The target is a Bacillus protein annotated as group-specific protein, and the sequence used here may represent one domain of it.

Target sequence: MVFTDLERPLQQGFLTDIRGIVRTLLQDMDYVVVEEDKSIITDAFVEQVIVYLEKTRFFQKWIEVDFSTVELTELLQQMEHSMRRRKSTLRQRNYFNSLLYDLSLQEDIPKDYLCMKKRLLQLEHLKEQQKKEKLRTPVST

The starting design, a 71-residue minibinder, has the sequence: SRRRFSREVGERLFDENRRLFRMLQEAMYTGDPADIAAFLAFADEVEDWARANGRPTILYDILRELLAASQ

The target site is largely helical. It combines hydrophobic residues such as L25, V32, V51, Y52 and F59 with the acidic D28, D30, E47, E54 and D66. Every structure and binding effect described here is computed, and none is measured. Each mutant carries swaps in the binder and is compared with the baseline, the best design up to that point.

## Mutant F5H

F5H replaces a loop phenylalanine whose contacts are unknown, since the starting design cannot be placed reliably on the target. The variant is predicted to bind less strongly. Its placement is also uncertain, so no contact explains the decline.

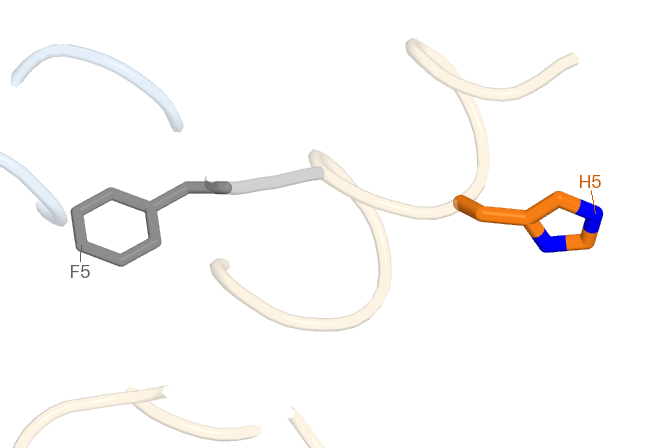
F5H, with the old binder laid onto the new pose, the old side chain gray and the new one orange; target residues, blue in close-ups, are too distant to be drawn here. Here and below, any dashes link polar atoms that lie close in one sampled model; the text follows the consensus of the predictions, so the two can differ.

## Mutant S1N/R2G/F21V/Q25H

S1N/R2G alters the N-terminal loop and F21V/Q25H alters helix 1, all at positions without assignable partners. Introduced together, they give a lower computed affinity. No dependable binding mode emerges, and no swap can be singled out.

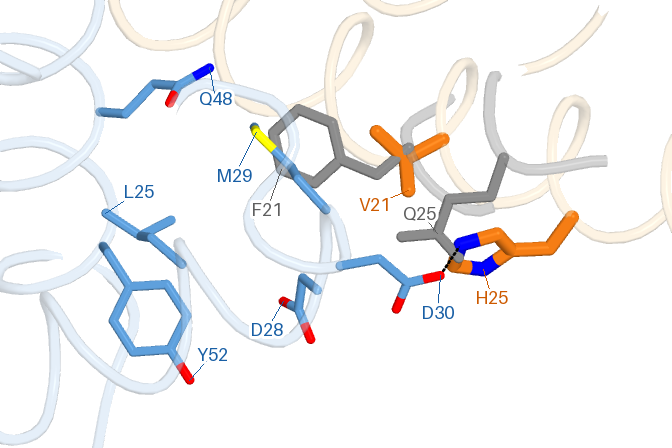
F21V/Q25H with target residues L25, D28, M29, D30, Q48 and Y52.

## Mutant Y29N/R55Y

Y29N/R55Y replaces a helix 1 tyrosine and a loop arginine, neither with known contacts. Should it be adopted, the target is expected to be held more weakly. The complex remains too uncertain to suggest why.

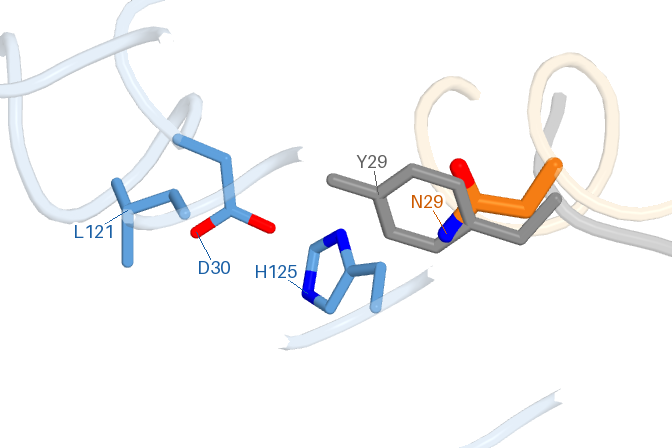
Y29N with target residues D30, L121 and H125.

## Mutant F5I/F21L/Q25M/L66M

F5I/F21L/Q25M/L66M puts nonaromatic, hydrophobic side chains into the N-terminal loop and helices 1 and 3, where the original contacts are undefined. The variant is predicted to bind about as strongly. Its position is still unresolved, and the starting design remains the baseline.

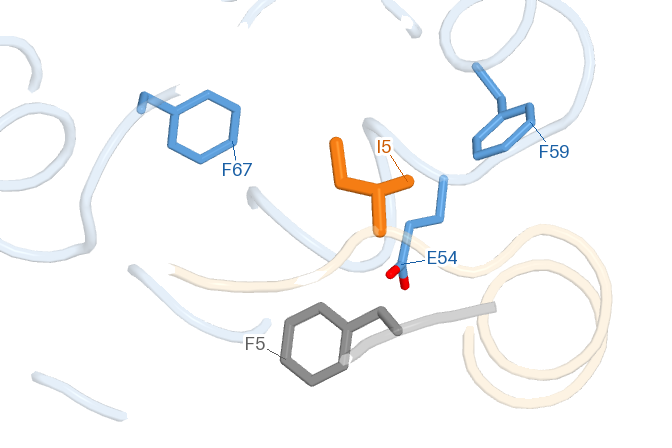
F5I, with the old binder laid onto the new pose, beside target residues E54, F59 and F67.

## Mutant F5M/R7L

F5M/R7L exchanges the loop phenylalanine and an arginine at the start of helix 1, again without established partners. In the binder, the pair gives a reduced modelled affinity. With no trustworthy arrangement before or after, the cause stays open.

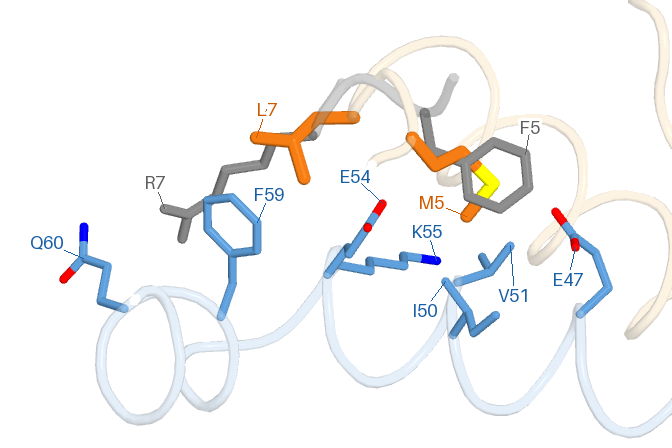
F5M/R7L with target residues including I50, E54, K55 and F59.

## Mutant S6D

S6D adds a negative charge just before helix 1, replacing a serine with no assignable contact. With this swap, the target is predicted to be held far more tightly, and the mutant becomes the baseline.

The binder now takes a defined position, with its D6 backbone hydrogen bonding to target E54. Serine has the same backbone, so this bond alone does not explain the gain. Aspartate may favor a local conformation that presents the backbone to the target.

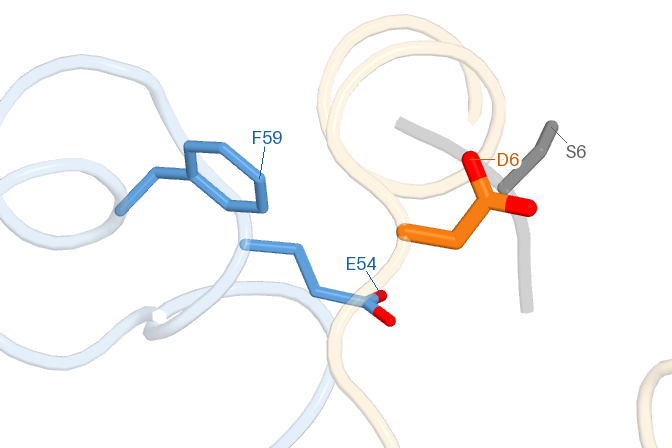
S6D with target residues E54 and F59.

## Mutant R7F/D15Q

R7F/D15Q changes helix 1, where R7 rests against target F59 and D15 has no persistent partner. The variant is predicted to bind more strongly, and both swaps are carried forward. F7 still meets target F59, while Q15 remains unengaged. Aromatic packing may help, as may removing a negative charge from a binder facing an acidic site, but the two effects are not separated.

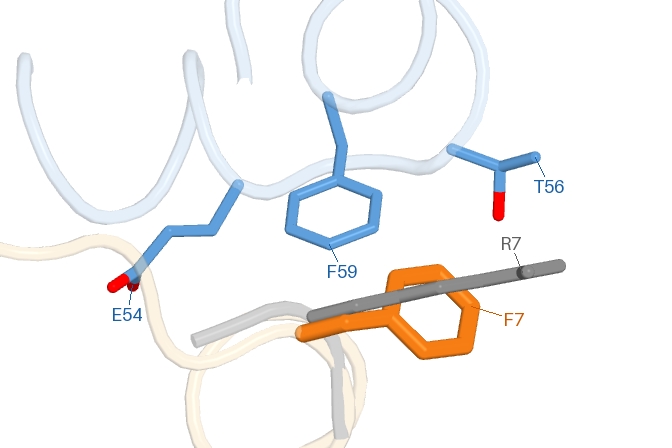
R7F with target residues E54, T56 and F59.

## Mutant D6K/R55H

D6K/R55H alters two loop residues: D6, whose backbone bonds to target E54, and R55, which forms salt bridges with target E47 and E54. Once introduced, the pair severely compromises predicted affinity. The defined binding mode disappears. Histidine, shorter and mostly neutral, is probably a poor substitute between the carboxylates, although the charge reversal at binder position 6 could also be responsible.

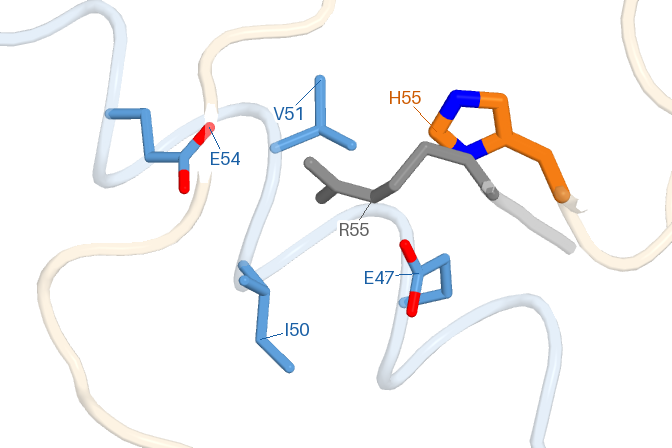
R55H with target residues E47, I50, V51 and E54.

## Mutant P56A

P56A replaces a loop proline lying against target E47. Were it adopted, the target would be held far more weakly, according to the prediction. Alanine keeps that contact, and binder E11 even gains a salt bridge with target K55, so the contacts do not account for the loss. Proline's restricted backbone may hold the loop, and the neighboring R55, in a useful shape.

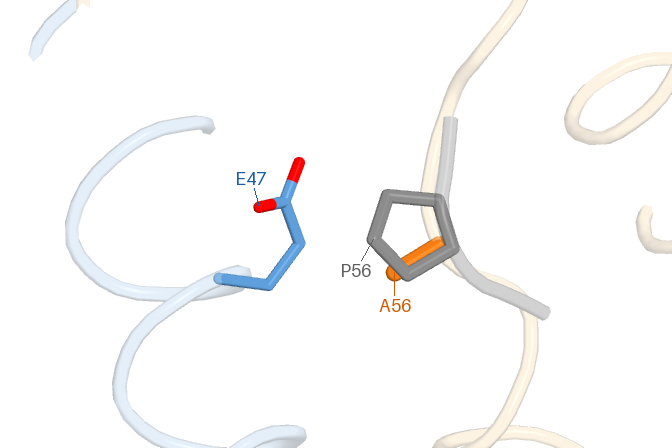
P56A with target residue E47.

## Mutant Q25N/Y29R

Q25N/Y29R falls late in helix 1. Q25 hydrogen bonds to the backbone of target D28 and touches target D30, while Y29 leans on target H125. The variant is predicted to bind much less strongly, and it can no longer be placed reliably. Asparagine may be too short to preserve the bond, or arginine may poorly replace the ring.

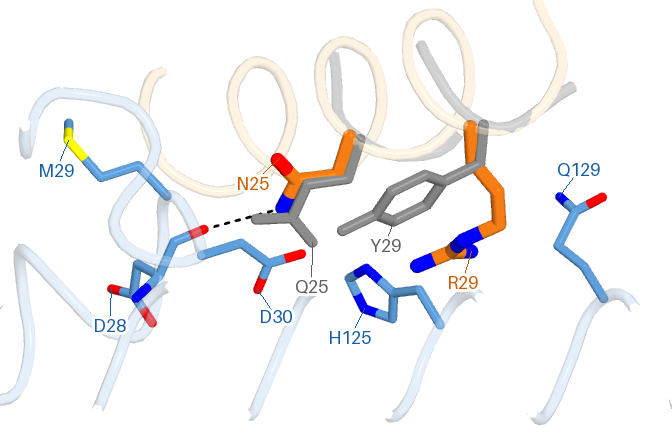
Q25N/Y29R with target residues D28, M29, D30, H125 and Q129.

## Mutant F7D/G10K/E11K/L59V

F7D/G10K/E11K/L59V spans helices 1 and 3. F7 contacts target F59, and binder L59 contacts target Q48. G10 only grazes target V51 and E54, as E11 does target E54, K55 and T56. Together the swaps give a sharply reduced computed affinity, with no settled complex. A charge beside target F59, crowding where glycine stood, or the shorter valine could each contribute.

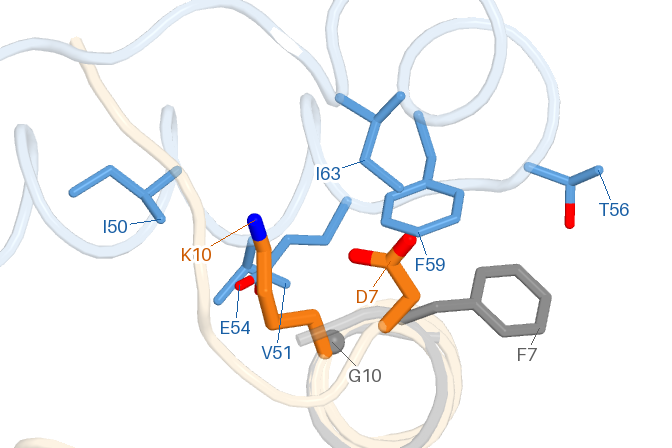
F7D/G10K, with the variant laid onto the earlier design's pose, beside target residues including V51, E54, T56 and F59.

## Mutant D6N/F14H

D6N/F14H changes the aspartate whose backbone bonds to target E54 and a helix 1 ring lying against target Y52 and K55. Should both be adopted, the predicted hold on the target is far weaker. These contacts persist and binder E11 gains a hydrogen bond to the backbone of target T56, but binder R18 loses contact with target Y52. The lost charge or the more polar ring may be the cause.

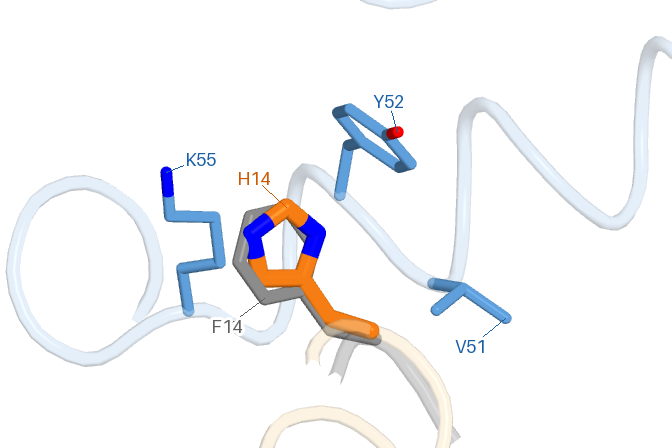
F14H with target residues V51, Y52 and K55.

## Mutant F14Y/L66I

F14Y/L66I adds a hydroxyl to the ring facing target Y52 and K55, and reshapes the helix 3 side chain touching target V32. The variant is expected to bind more strongly and becomes the baseline. Both new residues keep the same partners. A subtly better fit is plausible, but neither swap can be credited alone.

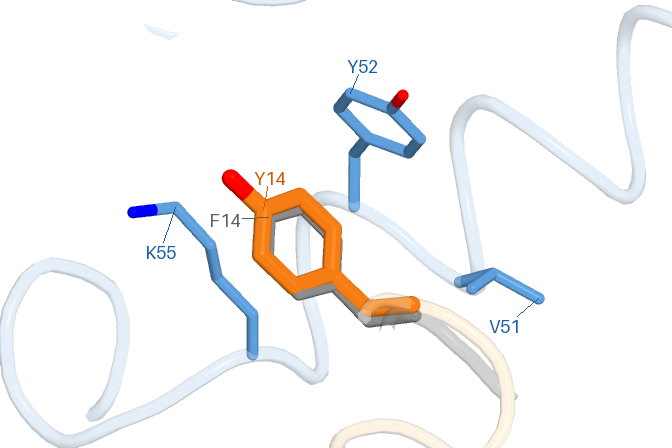
F14Y with target residues V51, Y52 and K55.

## Mutant F7R

F7R restores arginine at the start of helix 1, where F7 now lies against target E54, Q60 and I63. Introduced alone, it lowers the modelled affinity. R7 hydrogen bonds to target T56, and both R7 and binder F5 meet target F59. These gains apparently do not repay the loss of the ring's packing.

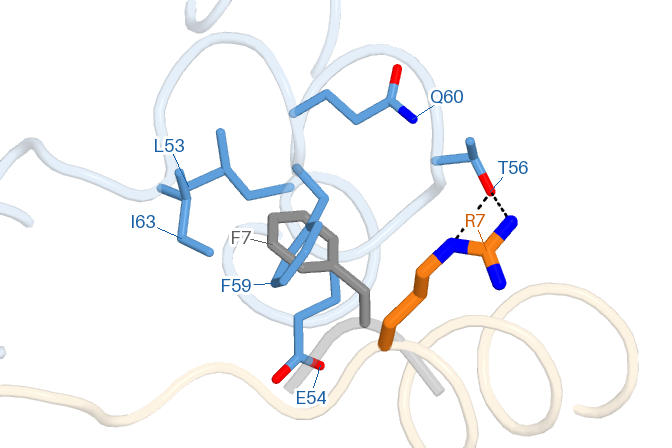
F7R with target residues including E54, T56, F59, Q60 and I63.

## Mutant R2H

R2H replaces a loop arginine that lies against target D66 and forms a salt bridge with it. With histidine there, the target is predicted to be held about equally tightly, and the baseline is retained. H2 touches target D66, F67 and S68, and this broader contact may offset the lost charge pair.

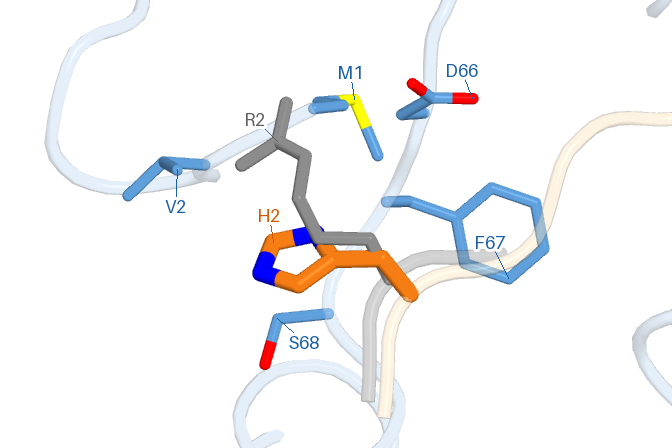
R2H with target residues M1, V2, D66, F67 and S68.

## Mutant F5L/F7R/Y14F/I58A

F5L/F7R/Y14F/I58A involves the N-terminal loop and helices 1 and 3. In the baseline, F5 contacts target I50, L53, E54 and F67, and F7 contacts target E54, Q60 and I63. Y14 meets target Y52 and K55, and I58 meets target A44. The variant is predicted to bind more strongly, and all four swaps are kept.

L5 now rests on target E54 and F59, and R7 on target T56 and F59. F14 keeps the tyrosine's partners, A58 scarcely reaches target A44, and binder R18 loses contact with target Y52. Because F7R alone is unfavorable, the other swaps presumably outweigh it or change its surroundings.

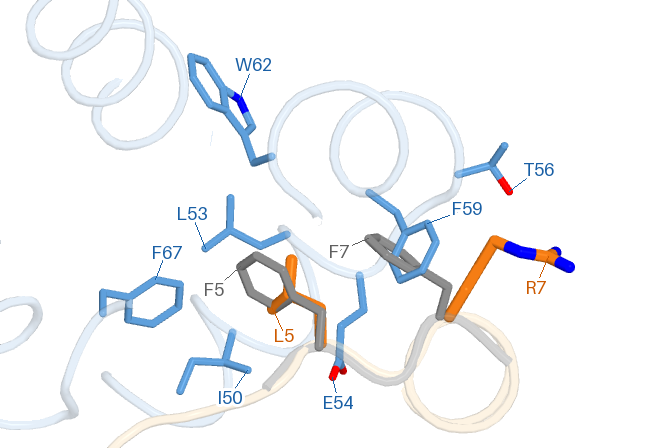
F5L/F7R with target residues including I50, L53, E54, T56, F59 and F67.

## The resulting design

This last mutant is the best overall, with the sequence: SRRRLDREVGERLFQENRRLFRMLQEAMYTGDPADIAAFLAFADEVEDWARANGRPTALYDILREILAASQ

It differs from the start by F5L/S6D/D15Q/I58A/L66I and is predicted to bind far more strongly, through a confidently modelled interface.

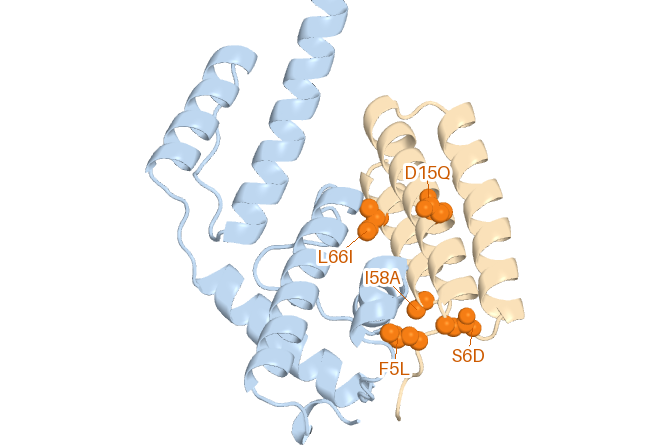
The whole final complex, with the target pale blue, the binder pale orange and side chains that differ from the start as orange spheres.

The predictions favor a binder with aspartate at position 6, its backbone bonded to target E54, and proline at 56. Single swaps support both choices. On less direct evidence, they favor arginine at 55 to bridge target E47 and E54, phenylalanine or tyrosine at 14 against target Y52 and K55, and glutamine at 25 with tyrosine at 29 beside target D28, D30 and H125. Hydrophobic side chains extend the modelled interface, with binder F21 against target L25 and M29, and binder M28 and I66 against target V32.

Binder position 2 accepts arginine or histidine, while position 7 prefers phenylalanine to arginine in a direct comparison but accommodates arginine alongside other swaps. The predictions argue against replacing P56 with alanine, and against combinations that remove the charge of D6, shorten Q25 while replacing Y29, or put aspartate and lysines at the start of helix 1.